An antibody aimed at this site on a phage tail protein from Oscillospiraceae has to satisfy two kinds of chemistry at once. A tryptophan and several isoleucines offer nonpolar surface to bury, but among them lie glutamates, lysines and an arginine, which need polar partners if they are to give up water. All the structures and effects on binding described here come from a prediction model, and none was measured in the laboratory.

The target sequence is: MSKKGKIKLDIGTRSFYMDGVKRSGGYIQEETKAVNGILRNISGKAAEIFQFSGRIAPSDKAYAWAALSENGGKTINFTADGVLYSGYILSEIEMDFQPDRMIGSLMIKLRGAE

The starting antibody Fv is: VH: EVQLVESGGGLVQPGGSLRLSCATSGYSFRSYYIHWVRQAPGKGLEWVASIDPVEDIINYNQRFKGRFTISLDKSKRTAYLQMNSLRAEDTAVYYCASSAFYKLEYWGQGTLVTVSS VL: DIQMTQSPSSLSASVGDRVTITCRASQSLDNGYGFLLHWYQQKPGKAPKVLISYVSRLQSGVPSRFSGSGSGTDFTLTISSLQPEDFATYYCQHYRKKLLTFGQGTKVEIK

Residues are numbered sequentially along each chain. HC and LC mark the antibody's heavy and light chains, and residues without a prefix belong to the target. Each mutant is compared with the template, the best design so far.

At the outset, CDR-H1 and CDR-H2 gather around R111, with HC D52 and HC E55 forming salt bridges to R111 and K109, respectively. In CDR-H3, HC F101 and HC Y102 lie against the strand around E92. The light chain covers the helical residues K61, W65 and S69.

The first mutant, HC Y33→N + LC G34→M, is expected to bind about as well as the template. In CDR-H1, the tyrosine hydrogen-bonds to E92 and rests against R111, whereas the shorter asparagine only grazes R111. In CDR-L1, methionine turns a marginal contact with W65 into real packing. Gain and loss may cancel, and the template stays.

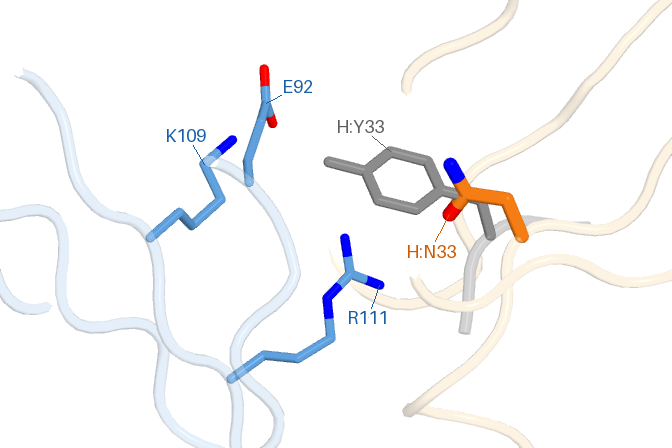
HC Y33→N near E92, K109 and R111, with the old side chain in gray, the new one in orange and target residues in blue. Throughout, dashed lines are the polar contacts of just the one model drawn; the text follows the consensus of the predictions, so the two can differ.

HC V54→T + HC Y102→H + LC G34→T is expected to be a much weaker binder. The model cannot place it reliably, so only the old contacts offer clues. HC V54 in CDR-H2 touches G25, E48 and I49, and threonine puts a hydroxyl into that partly nonpolar contact. Histidine probably cannot match the reach of HC Y102, which hydrogen-bonds to the I93 backbone.

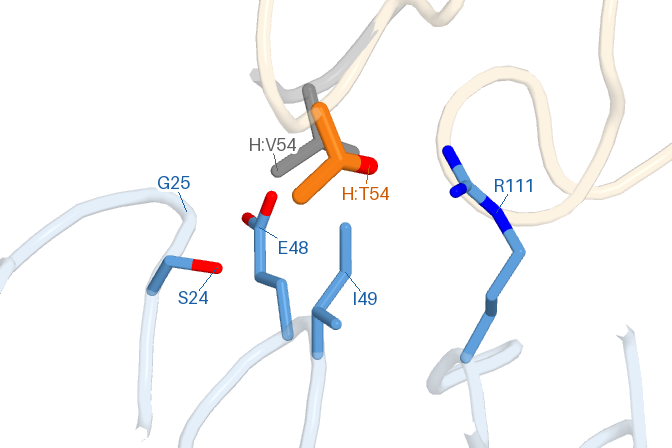
HC V54→T laid onto the template's pose, with S24, G25, E48, I49 and R111.

With HC D52→F + HC Y102→N, a weaker binder is expected, again with an uncertain pose. Phenylalanine cannot replace the aspartate's salt bridge to R111, and asparagine lacks the ring that lies against E92. Either loss could be responsible.

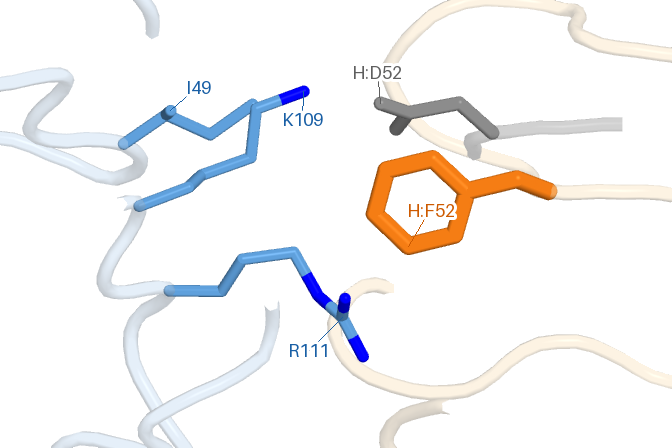
HC D52→F near I49, K109 and R111.

HC S28→T + HC A100→L + LC N31→A is expected to bind far more weakly, and no dependable complex emerges. In the template, HC S28 in CDR-H1 touches A113, LC N31 in CDR-L1 brushes M95, and HC A100 in CDR-H3 sits just off G73 and I89 to S91. Leucine may be too large for that gap, but such light contacts do not settle the cause.

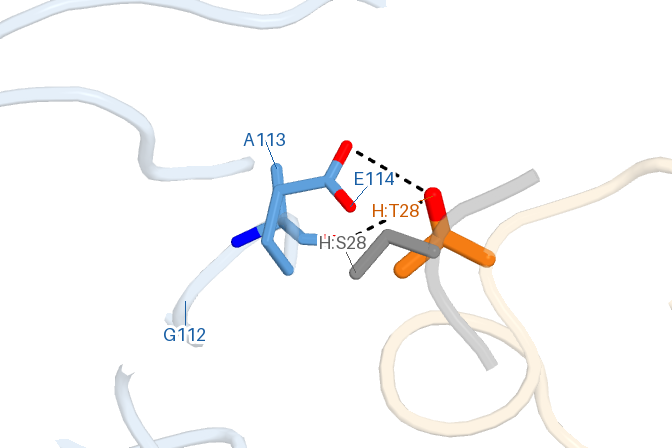
HC S28→T beside G112, A113 and E114.

A much weaker binder is also expected from HC S31→K + HC E55→G + LC L36→Y, whose position on the target is unresolved. Glycine removes the salt bridge to K109, the hydrogen bond to S24 and the contact with I49. Lysine brings a positive charge near R111, where the small CDR-H1 serine fits against I89. In CDR-L1, tyrosine enlarges a residue already touching W65.

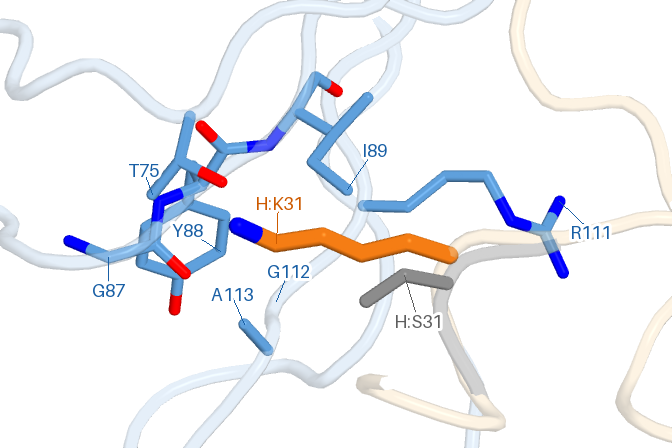
HC S31→K laid onto the template's pose, with nearby residues including I89, R111 and G112.

For HC D52→E + HC F101→N + HC Y102→S, the expectation is much weaker binding, without a trustworthy pose. HC F101 normally spans S69, G72, G73 and S91 to I93, joining helix and strand in one contact. Replacing it and its aromatic neighbour with small polar residues probably empties the centre of the interface. Glutamate keeps the charge facing R111 but alters its reach.

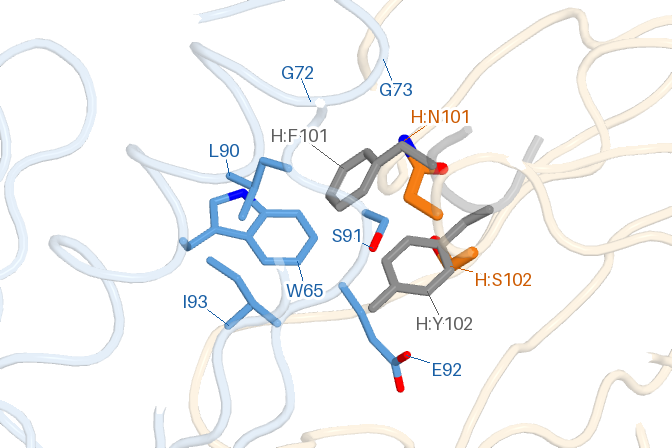
HC F101→N + HC Y102→S, with nearby residues including W65, G72, E92 and I93.

HC Y33→N + HC S99→L is expected to be a stronger binder. Asparagine again gives up the tyrosine's contacts, and neither serine nor leucine at HC 99 in CDR-H3 steadily touches the target. The gains are elsewhere: HC E55 adds a salt bridge to R111, and HC F101 reaches L68 and L90 while leaving G73. Leucine may help shape the loop, though it is not tested alone. Both mutations enter the template.

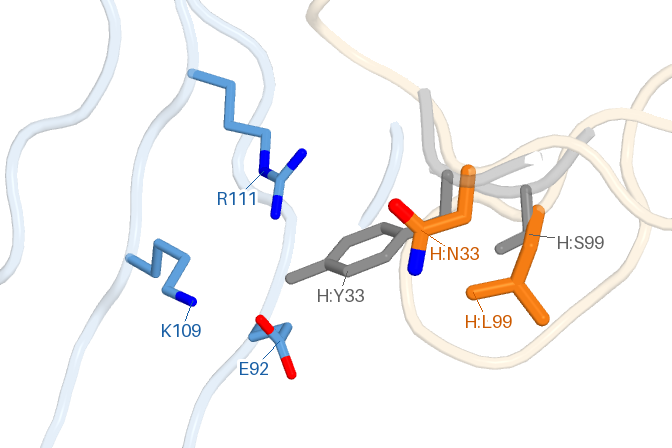
HC Y33→N + HC S99→L, with E92, K109 and R111.

From this template, HC R30→N + HC A100→V + LC G34→M is expected to give a stronger binder. Asparagine in CDR-H1 surrenders the arginine's salt bridge to E48 and only skims R111, G112 and E114. Valine now sits against G73, and methionine against W65, although LC L36 leaves W65 and HC F101 leaves L68 and L90. The new nonpolar contacts plausibly outweigh the losses, but the credit cannot be divided. All three mutations are carried forward, and in this new template HC N33 hydrogen-bonds to R111.

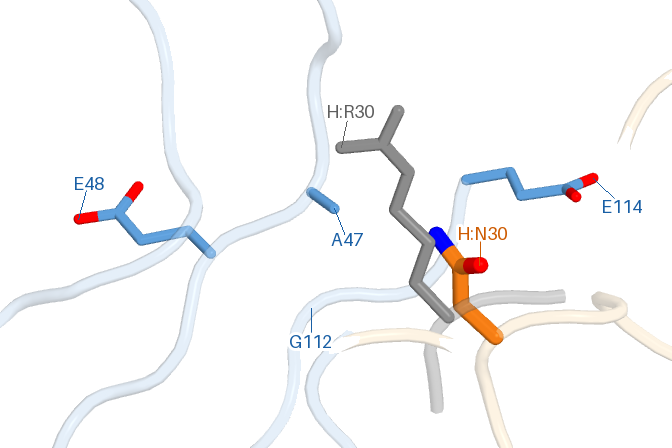
HC R30→N among A47, E48, G112 and E114.

HC P53→L + LC Y54→A + LC R57→T is expected to be a far weaker binder. The shortened CDR-L2 side chains lose their hold on the helix, namely the tyrosine's contact with W65 and the arginine's hydrogen bond to S69. Replacing the CDR-H2 proline ends a slight contact with R111 and may loosen the loop. Hydrogen bonds from CDR-H1 to G73 and R111 also disappear.

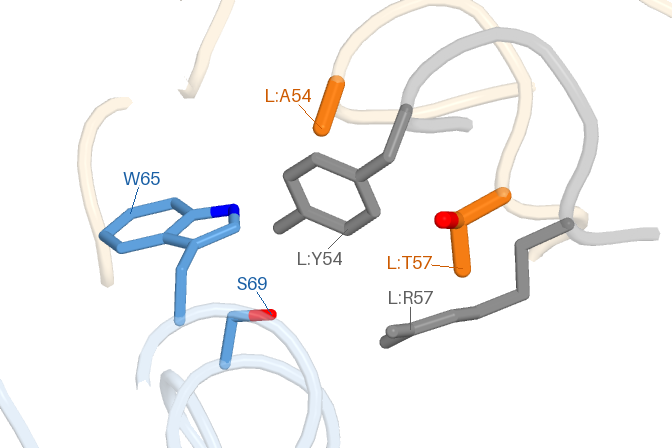
LC R57→T + LC Y54→A, with W65 and S69.

Much weaker binding is expected of HC N30→G + HC S31→D + HC N33→D, which the model fails to dock with confidence. Two new carboxylates near R111 might look attractive, but that arginine already pairs with HC D52 and HC E55. Extra negative charge may repel those partners, and aspartate is a poor neighbour for I89. Glycine may also make CDR-H1 more flexible.

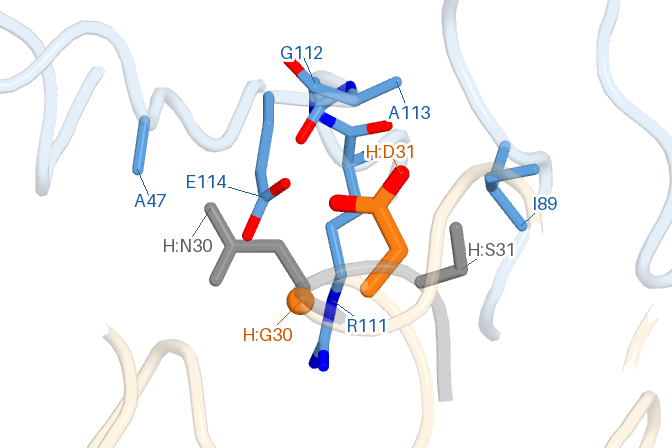
HC S31→D + HC N30→G laid onto the template's pose, with nearby residues including I89, R111 and E114.

HC F101→K + LC Y33→K + LC Y54→M is expected to be a much weaker binder, and its pose is unreliable. All three original rings touch W65, and LC Y33 in CDR-L1 also lies against K61, E94 and M95 and hydrogen-bonds to the I93 backbone. Lysines offer no broad flat face, and burying their charges is probably costly.

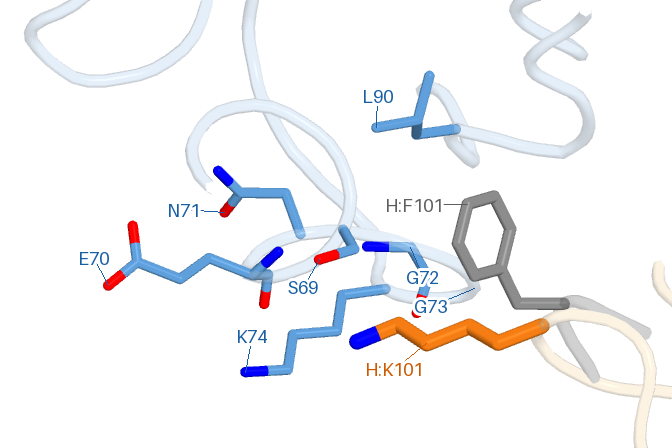
HC F101→K laid onto the template's pose, with nearby residues including S69, G72, G73 and L90.

No real change in binding is expected from HC N30→R + LC M34→V. Arginine restores the salt bridge to E48, valine keeps the contact with W65, and HC S31 slips off I89. Unless opposing effects cancel, the salt bridge adds little and either nonpolar residue serves at LC 34. The template is retained.

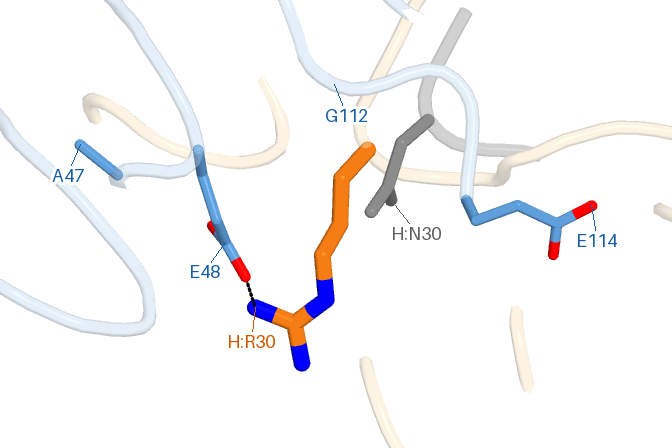
HC N30→R with A47, E48, G112 and E114.

The mutant HC E55→N + LC G32→N is expected to be a weaker binder. Neutral asparagine at HC 55 loses the salt bridges to K109 and R111 and the contact with I49. In CDR-L1, the glycine's backbone hydrogen bond to K61 gives way to contacts with M95, including a hydrogen bond, while LC Y33 loses its bond to I93. The new contacts apparently do not repay these losses.

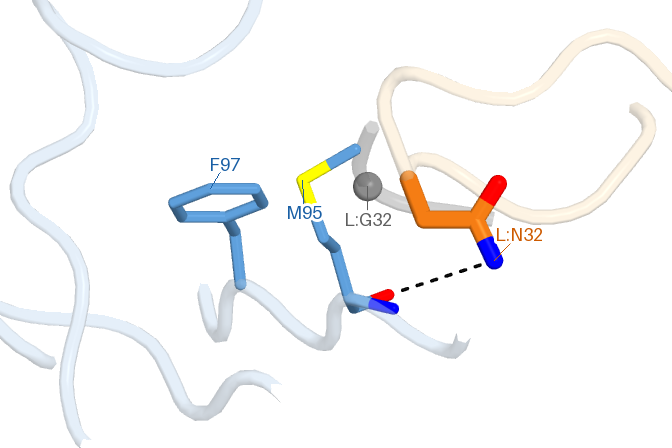
LC G32→N near M95 and F97, with the old binder laid onto the new pose.

HC N30→D + HC E55→D + LC R57→N is expected to bind much more weakly. Aspartate at HC 55 keeps the charge but hardly reaches K109, which suggests that length matters too. Asparagine at LC 57 loses the hydrogen bond to S69. HC D30 gains hydrogen bonds to A47 and R111, but the whole pose shifts, taking HC F101 off E92 and LC Y33 off E94.

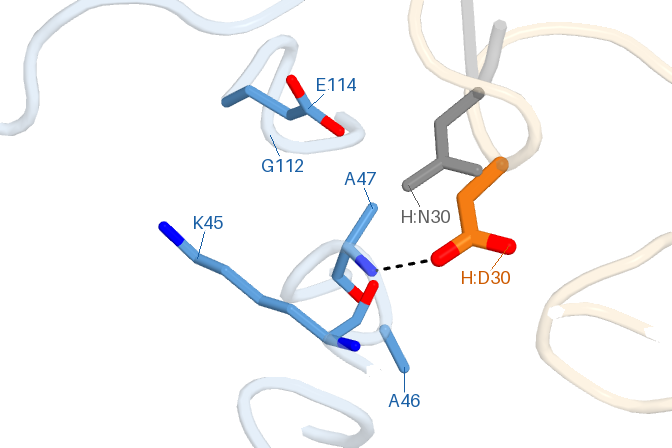
HC N30→D with nearby residues including A47, G112 and E114.

With HC N33→M + HC P53→R + LC Y33→K, the expected result is a far weaker binder. HC R53 gains a salt bridge to E48, but methionine cannot keep the asparagine's hydrogen bond to R111, and lysine retains none of the tyrosine's contacts. The light chain also loses its hydrogen bonds to K61 and S69, so LC Y33 may anchor its neighbours.

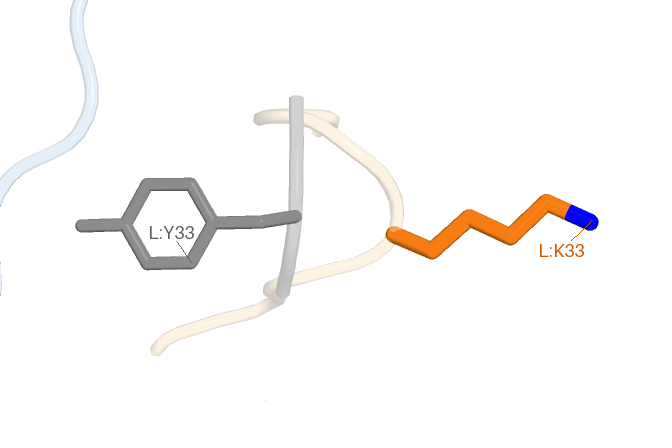
LC Y33→K with the old binder laid onto the new pose and no target residue close enough to draw.

LC N31→V + LC G32→A + LC Y54→L is expected to be a weaker binder. Leucine still touches W65, but valine loses the faint contact with M95, alanine loses the backbone hydrogen bond to K61, and LC Y33 comes away from W65. As with asparagine at LC 32, the loop may be missing a backbone shape that glycine allows.

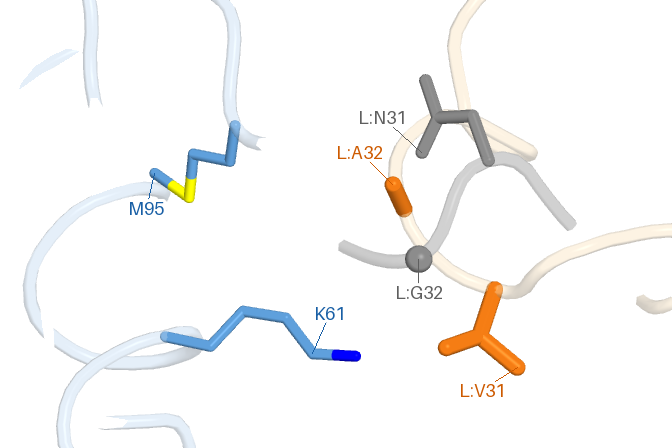
LC G32→A + LC N31→V near K61 and M95.

A much weaker binder is expected from HC N30→G + HC F101→Y, for which no convincing pose is found. Tyrosine adds only a hydroxyl, but the phenylalanine is closely surrounded by W65, S69, G72 and S91 to I93, where that group may find neither room nor a partner. HC N30 makes only light contacts, yet glycine there has appeared in another much weaker mutant and cannot be excluded as the cause.

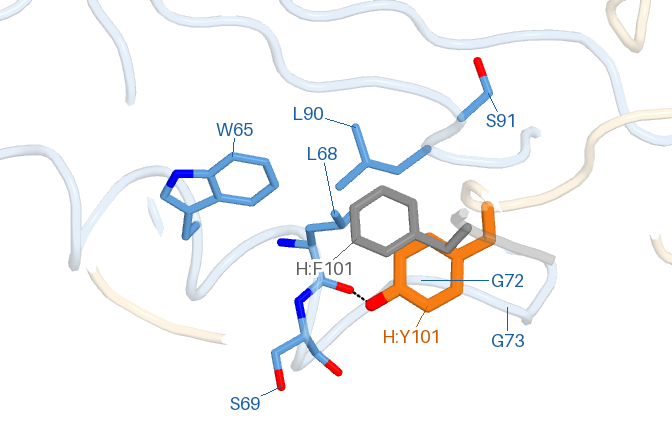
HC F101→Y with nearby residues including W65, L68, S69 and L90.

The best design overall is therefore the template carrying HC R30→N + HC Y33→N + HC S99→L + HC A100→V + LC G34→M. It is expected to be a much stronger binder than the starting antibody, although confidence in its modelled interface is only moderate.

Its sequence is: VH: EVQLVESGGGLVQPGGSLRLSCATSGYSFNSYNIHWVRQAPGKGLEWVASIDPVEDIINYNQRFKGRFTISLDKSKRTAYLQMNSLRAEDTAVYYCASLVFYKLEYWGQGTLVTVSS VL: DIQMTQSPSSLSASVGDRVTITCRASQSLDNGYMFLLHWYQQKPGKAPKVLISYVSRLQSGVPSRFSGSGSGTDFTLTISSLQPEDFATYYCQHYRKKLLTFGQGTKVEIK

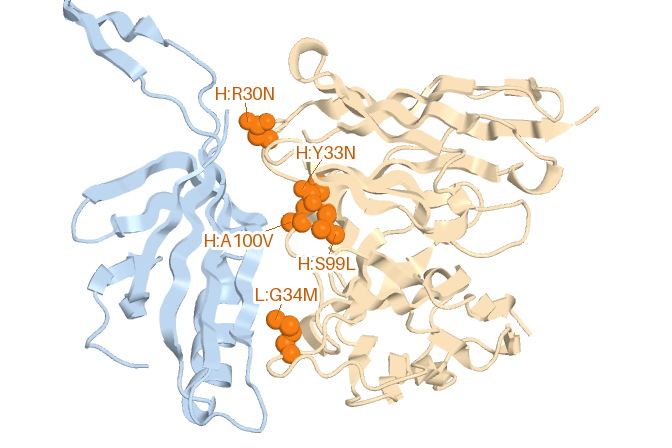
The final complex, with the target in pale blue, the binder in pale orange and the side chains that differ from the start as orange spheres.

What the predictions favor, with the caution that every mutant changes several residues, is an aromatic centre flanked by well-placed polar groups. The surface from W65 to the strand around I93 calls for phenylalanine at HC 101 and tyrosines at HC 102 and LC 33, both hydrogen-bonded to the I93 backbone. Modest nonpolar side chains fill the edges: valine at HC 100 against G73, valine at HC 54 against I49, and methionine or valine at LC 34 beside LC Y54 on W65. Leucine at HC 99 accompanies an improvement without steadily touching the target.

K109 and R111 are best met by aspartate at HC 52 and the longer glutamate at HC 55, with neutral asparagine nearby at HC 33. On the helix, the favored designs keep LC G32 for K61 and LC R57 for S69. The changes to avoid are charged or small polar replacements for the central rings, shorter side chains at HC 55 and LC 57, and added charge at HC 31. A salt bridge to E48 appears optional, and the predictions give no reason to trade central contacts for it.